Minibinder designs against a group II intron reverse transcriptase/maturase

The target was a bacterial group II intron reverse transcriptase/maturase.

Target sequence: MDNANPFCIAKRDVWDAYKRVRANHGAAGVDGQSIEQFEEDVEHNLYRLWNRLCSGSYFPPPVRRVDIPKDEKSTRPLGIPTVCDRIAQTVATR

Starting binder: MSPEEVFFMMTELDSEFERRYGRRHNRRLGRKFGEVKERVDVLSLSRDEARRIFEEAYERAVRELQ

Backbone model:
């Protein structure tokens, strides 16, 4: 896969990564796009992501910071990546 | 046609070009080609229109970098 073309990301890896992110669900990131909204145009969204990964033009957006309960009176920050970036990170861990 | 089939159909056109030119492909050429494809909404075009644009974009990128 990674030796057929120097910057070529396998198309199947992108699709498989999307399926994993879909199965795990999760909240939207800073762009407010839920997995359900991503899925409304999934073929276009994945093609754009795949093309950007292959061309080296993918720029991950910042995470969305939310405070979650830690104890009765304390919270801790959690960073929520966008759906698109969760897919990109999943591709990278393969 | 399902979204999965559409996605793989469009990436199959890219694969055709990678097979044809892949041994001469490099990071700068790939980035240049990708930039052209970003300006064109490939998934809204017919297959023949997309092929024509891919051919022109690739040939232009080769000329500009070599």
């Amino acid at each position: 896969m990674d030796n057929a073309n120097p910057f070529c990301i396998a198309k199947r890896d992108v699709w498989d990564a999307y399926k994993r992110v879909r199965a795990n669900h999760g909240a939207a990131g800073v762009d407010g796009q839920s997995i359900e909204q991503f899925e409304e145009d999934v073929e276009h969204n994945l093609y754009r992501l795949w093309n950007r990964l292959c061309s080296g033009s993918y720029f991950p957006p910042p995470v969305r910071r939310v405070d979650i309960p830690k104890d009765e009176k304390s919270t801790r920050p959690l960073g929520i990546p966008t759906v698109c970036d969760r897919i990109a990170q999943t591709v990278a861990t393969r | 046609m399902s979204p999965e089939e559409v996605f793989f159909m469009m990436t199959e056109l890219d694969s055709e070009f990678e097979r044809r030119y892949g041994r001469r492909h490099n990071r700068r050429l790939g980035r240049k080609f990708g930039e052209v494809k970003e300006r064109v909404d490939v998934l809204s075009l017919s297959r023949d229109e997309a092929r024509r644009i891919f051919e022109e974009a690739y040939e232009r990128a080769v000329r500009e970098l070599q």

All structures and binding effects here were computed, not measured, and may be mistaken.

1. The binder with Phe8Arg and Phe54Val was a weaker predicted hit than the starting design. Binder Phe8, in helix 1, had rested against target Lys11, Arg12 and Trp15, while Phe54 in helix 3 only grazed target Tyr47. No reliable pose emerged, possibly because arginine traded aromatic packing for a positive charge beside basic side chains.

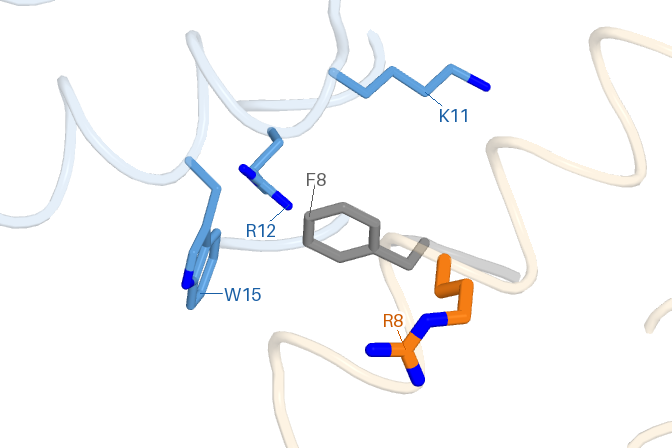
Phe8Arg with target Lys11, Arg12 and Trp15, showing the old side chain in gray, the new one in orange and the target's residues in blue. Each close-up shows one of several predicted models, with close polar atoms joined by dashes; only those that persist from model to model count as bonds in the text.

2. With Phe7Glu, Gly34Thr and Leu43Ile, the design was expected to come out behind the running best. Binder Phe7, in helix 1, had nestled among target Lys11, Val14, Trp15, Glu43, Leu46, Tyr47 and Trp50, a largely hydrophobic pocket probably ill suited to a carboxylate. The binder's Gly34 backbone had hydrogen-bonded to target Asn51, and its loop residue Leu43 had touched target His44. The new contacts were uncertain.

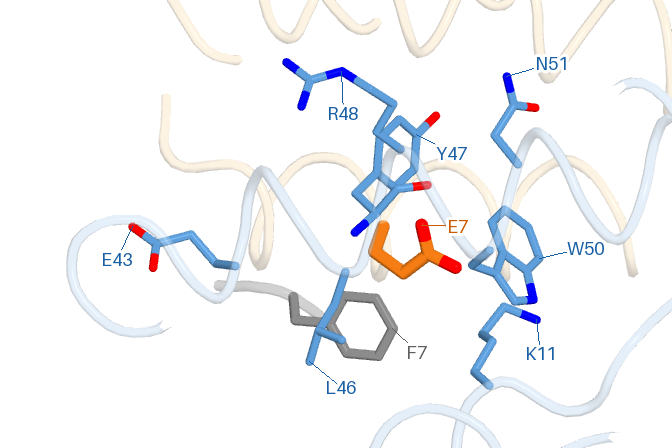
Phe7Glu overlaid on the earlier pose, among target residues including Lys11, Glu43, Leu46, Tyr47 and Trp50.

3. The binder was altered by Glu4Asp, Arg27Ile and Asp41Tyr, and its predicted grip loosened. Binder Glu4 in helix 1 had lain against target Trp15, Arg27 in helix 2 had met the target's own Phe7, and loop residue Asp41 had brushed target His44. The shorter aspartate may have reached Trp15 less well, but there was no dependable pose to check.

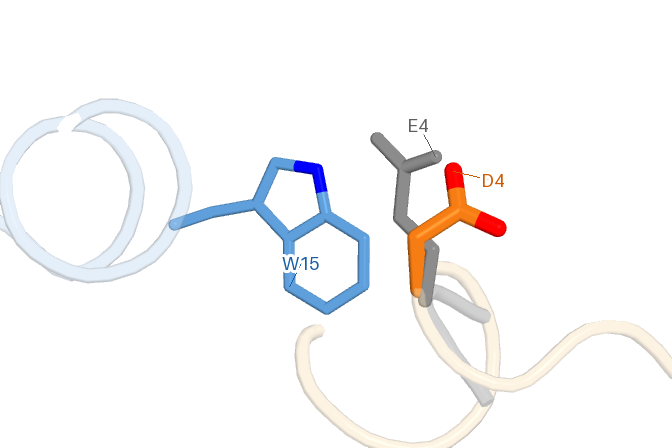
Glu4Asp beside target Trp15.

4. The binder with Glu4Asp, Phe7Ile and Arg27Phe was a weaker predicted hit than the running best. It could not be placed with confidence. Isoleucine kept binder position 7 hydrophobic but lacked the flat ring that plausibly suited target Trp15, Tyr47 and Trp50. The other two substitutions also changed contacting residues and may have contributed.

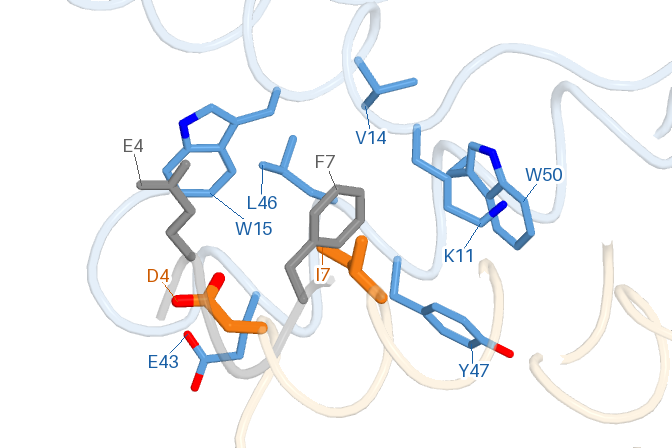
Phe7Ile and Glu4Asp overlaid on the earlier pose, with target residues including Trp15, Tyr47 and Trp50.

5. With Glu4Gln and Ser46Thr, the design was predicted to come out far ahead, and it became the running best. Binder Gln4 lay against target Trp15 as glutamate had, while loop position 46 made no lasting contact before or after. A neutral amide may have suited the indole better, though neither substitution was tried alone. The pose shifted: binder Asp14 gained a hydrogen bond to target Asn51, binder Phe33 met target Tyr47, and binder Lys37 exchanged its bond to Asn51 for a salt bridge with target Asp41. Binder Pro3 and Thr11 lost touch with target Glu43 and Tyr47, respectively.

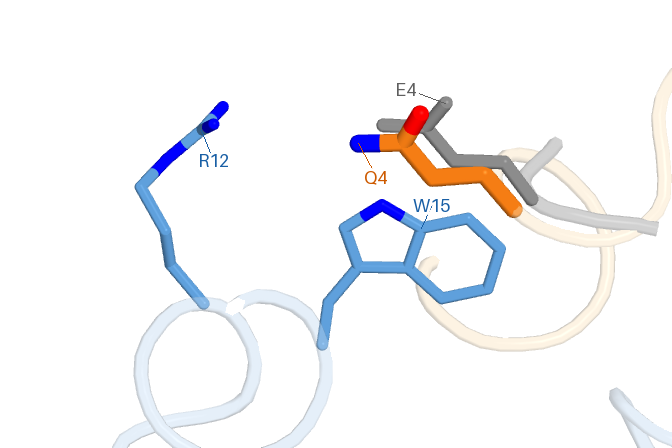
Glu4Gln with target Arg12 and Trp15.

6. Phe8Ser and Arg23Phe were introduced, and the modelled grip loosened greatly. No convincing pose remained. Binder Arg23, in helix 2, had only skimmed target Ser55, so the likelier cause was serine's inability to replace the Phe8 ring against target Lys11, Arg12 and Trp15.

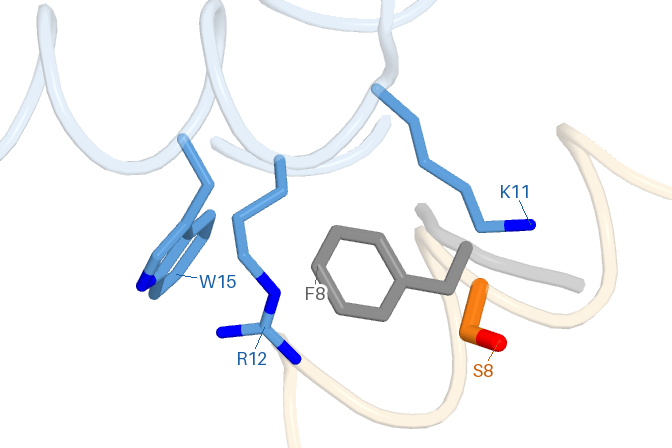
Phe8Ser overlaid on the earlier pose, with target Lys11, Arg12 and Trp15.

7. The binder with Pro3Ile, Val6Ala and Phe7His was a far weaker predicted hit than the running best. In helix 1, Pro3 had touched target Val42, and Val6 target Glu43. The smaller, more polar histidine may have filled the hydrophobic pocket poorly, but the pose was uncertain and the three effects could not be separated.

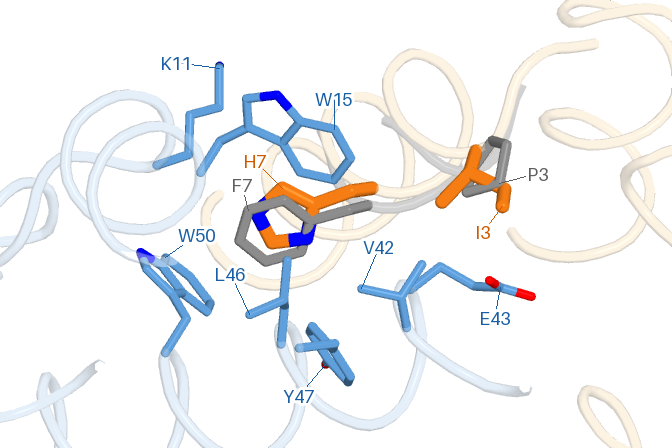
Phe7His and Pro3Ile overlaid on the earlier pose, with target residues including Trp15, Val42, Tyr47 and Trp50.

8. With Phe8His, Arg27Lys and Phe33Tyr, the design was expected to fall far behind the running best. Binder Phe33, in helix 2, had packed against target Glu43, His44 and Tyr47, whereas binder Arg27 by now scarcely reached target Ser57. Making two contacting rings more polar may explain why no settled pose was found.

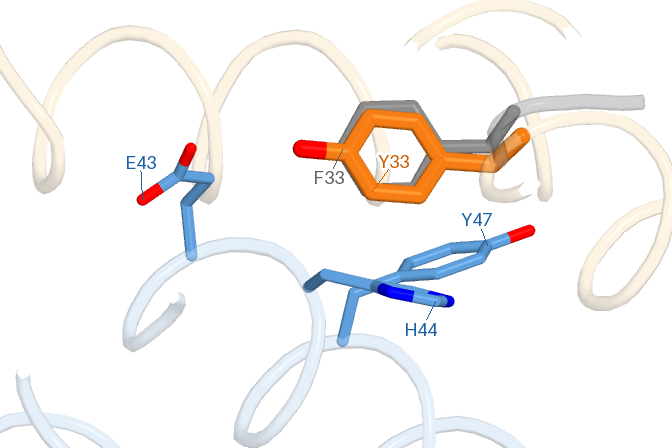
Phe33Tyr with target Glu43, His44 and Tyr47.

9. The binder was altered by Asp14Gln and Tyr58Trp, which loosened its predicted grip sharply. Binder Asp14, in helix 1, had hydrogen-bonded to target Tyr47 and Asn51 and leaned on Tyr47 and Trp50. Binder Tyr58, in helix 3, had only grazed Tyr47. Glutamine may have upset those bonds, or tryptophan may have crowded its neighbours, but no trustworthy pose distinguished the two.

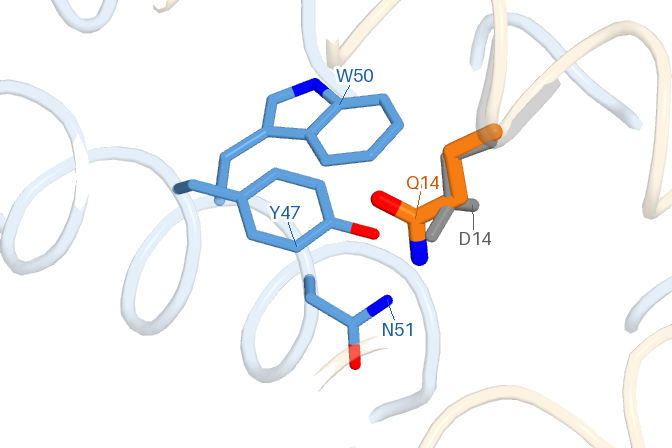
Asp14Gln overlaid on the earlier pose, with target Tyr47, Trp50 and Asn51.

10. The binder with Phe8Tyr and Lys37His was a much weaker predicted hit than the running best. Its placement was unresolved. Binder Lys37, in helix 2, had formed salt bridges with target Asp41 and Glu43, and a short, mostly neutral histidine perhaps offered neither that charge nor flexible packing. The hydroxyl added at binder position 8, near target Trp15, could equally have been responsible.

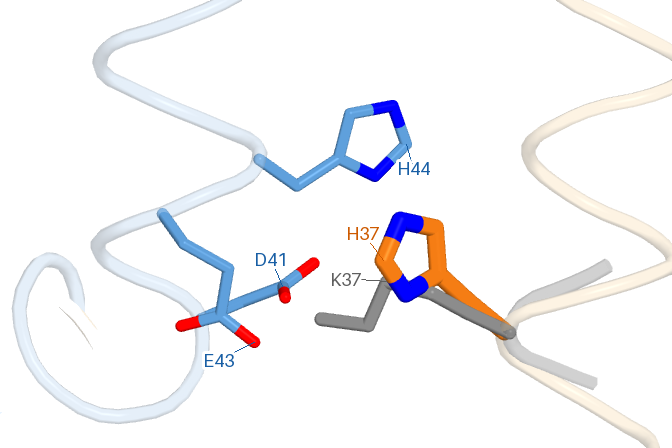
Lys37His overlaid on the earlier pose, with target Asp41, Glu43 and His44.

11. With Asp14Glu and Asn26Leu, the design was predicted to come out behind the running best. Binder Glu14 kept the hydrogen bonds to target Tyr47 and Asn51 and the packing against Tyr47 and Trp50. In helix 2, the Leu26 backbone bonded to target Asn51, which Asn26 had only brushed. Binder Pro3 regained target Glu43, and binder Arg23 bonded to the backbone of target Cys54. These contacts did not explain the setback.

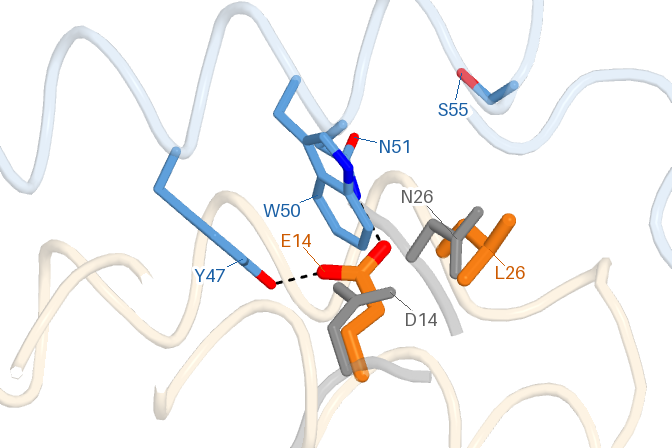
Asp14Glu and Asn26Leu with target Tyr47, Trp50, Asn51 and Ser55.

12. Thr11Val and Asp14His were introduced, and the computed grip tightened greatly, so both were carried forward. In helix 1, Val11 met target Lys11 and Trp50 as threonine had, but with a methyl replacing the hydroxyl. Binder His14 lost the hydrogen bond to target Asn51 but kept the one to Tyr47, and still lay against Tyr47 and Trp50. Binder Arg23 gained a bond to the target Cys54 backbone, and the binder Asn26 backbone gained one to Asn51. A less polar surface probably suited the target's aromatic rings, though the credit belonged to the pair.

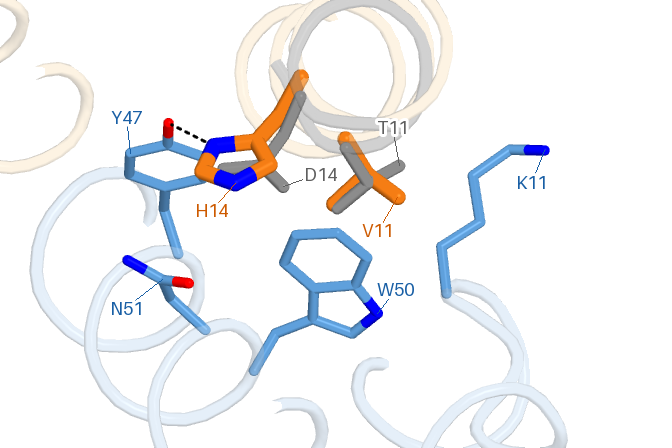
Asp14His and Thr11Val with target Lys11, Tyr47, Trp50 and Asn51.

13. The binder with Gly30Val, Lys37Met and Glu38Arg was a stronger predicted hit and became the running best. In helix 2, Val30 packed against target Tyr47, which glycine had hardly reached. Met37 gave up the salt bridges and lay along target Glu43 and His44, while position 38 had no stable contact either way. Binder Gln4 gained a hydrogen bond to target Trp15, binder Asn26 lost its bond to target Asn51, and binder Phe33 left Glu43 and His44. Added nonpolar packing may have outweighed the losses.

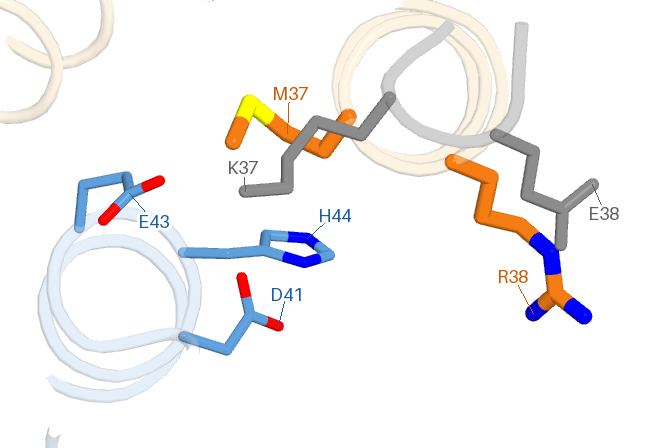
Lys37Met and Glu38Arg with target Asp41, Glu43 and His44.

14. With Phe7Trp and Phe8Asp, the design was expected to land far behind the running best. No credible pose was obtained. Tryptophan may have been too large for the pocket lined by target Trp15, Tyr47 and Trp50. Aspartate complemented target Lys11 and Arg12 in charge, but removed the ring that had covered them.

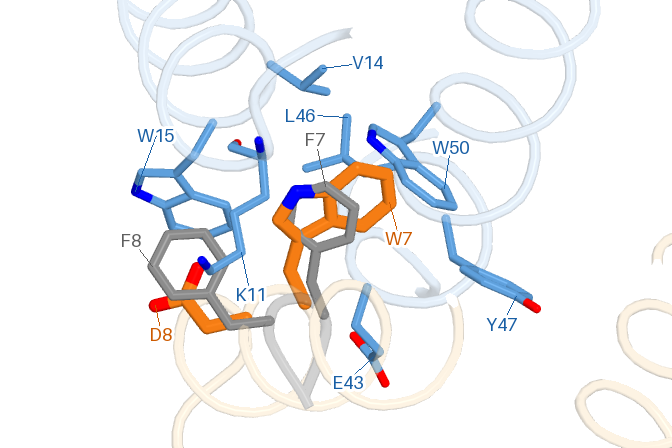
Phe7Trp and Phe8Asp overlaid on the earlier pose, with target residues including Lys11, Trp15, Tyr47 and Trp50.

15. The binder was altered by Val6Ile and Phe8Ser, and its predicted grip became far looser. The pose was again indeterminate. As in design 6, losing the ring against target Lys11, Arg12 and Trp15 was a plausible cause, although isoleucine's extra bulk beside target Glu43 could not be excluded.

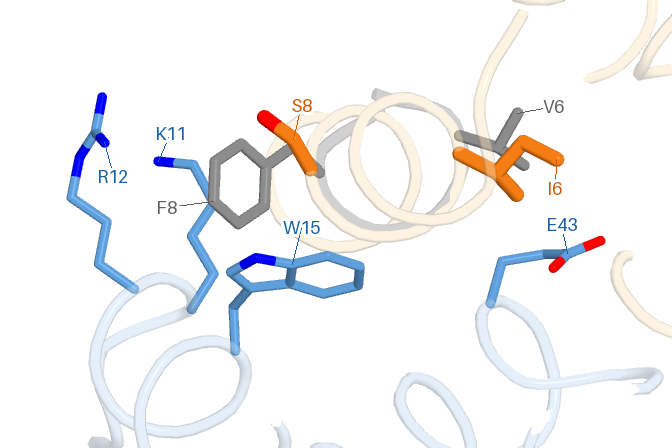
Phe8Ser and Val6Ile overlaid on the earlier pose, with target Lys11, Arg12, Trp15 and Glu43.

16. The binder with Phe7Asn, Met10Ile and Phe33Tyr was a far weaker predicted hit than the running best. It had no clear placement. Small, polar asparagine probably underfilled the hydrophobic pocket, and the other substitutions may have disturbed the packing of binder Met10 and Phe33 around target Tyr47.

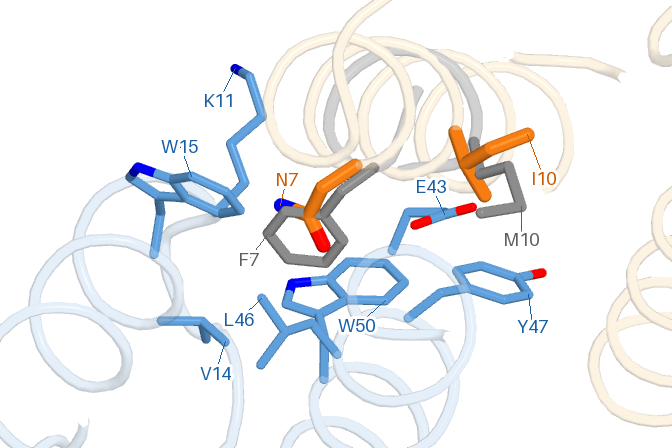
Phe7Asn and Met10Ile overlaid on the earlier pose, with target residues including Val14, Leu46, Tyr47 and Trp50.

17. With Gln4Arg and Met10Phe, the design was predicted to come out far behind the running best. Binder Gln4 had both touched and hydrogen-bonded to target Trp15, and binder Met10 had rested on target Tyr47. Arginine may have been repelled by nearby basic target residues, or rigid phenylalanine may have crowded Tyr47. The pose was too uncertain to tell.

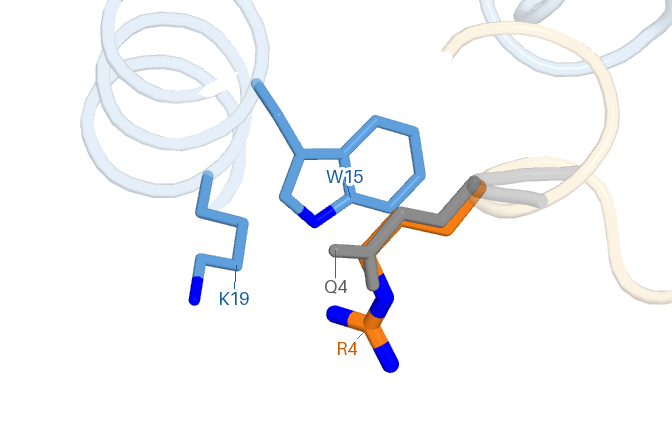
Gln4Arg overlaid on the earlier pose, with target Trp15 and Lys19.

Design 13 was the best overall, with a confidently modelled interface and a predicted standing far above the start. It carried Glu4Gln, Thr11Val, Asp14His, Gly30Val, Lys37Met, Glu38Arg and Ser46Thr.

Final binder: MSPQEVFFMMVELHSEFERRYGRRHNRRLVRKFGEVMRRVDVLSLTRDEARRIFEEAYERAVRELQ

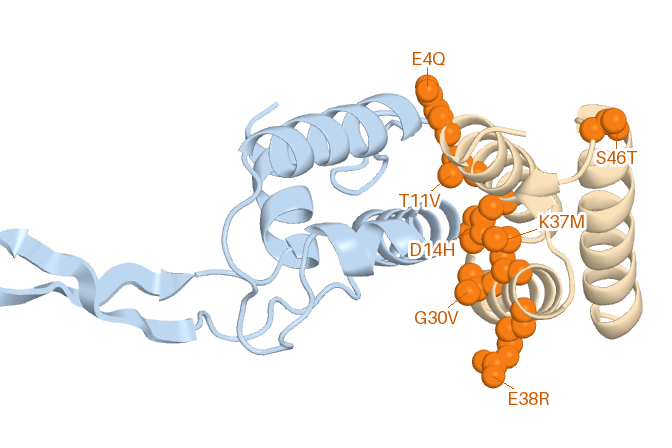
The whole final complex, with the target in pale blue, the binder in pale orange and the side chains that differ from the start as orange spheres.

The predictions favored an interface carried by binder helix 1, with Phe7 in the pocket around target Trp15, Tyr47 and Trp50, and Phe8 against target Lys11, Arg12 and Trp15. Around these, they favored neutral Gln4 at target Trp15, nonpolar Val11 at target Trp50 and hydrogen-bonding His14 at target Tyr47. Binder Glu12 also formed a salt bridge with target Lys11 in the final model. Hydrophobic binder side chains completed the site, with Met10, Val30 and Phe33 around target Tyr47 and flexible Met37 along target Glu43 and His44.

The predictions disfavored every design that replaced binder Phe7 or Phe8, even with another aromatic residue. They also went against designs with aspartate or arginine at binder position 4, isoleucine or phenylalanine at 10, glutamine or glutamate at 14, tyrosine at 33 or histidine at 37. Substitutions always came in groups, so each preference was an inference, but together the predictions favored keeping both helix 1 phenylalanines and surrounding them with close-fitting, mostly uncharged side chains.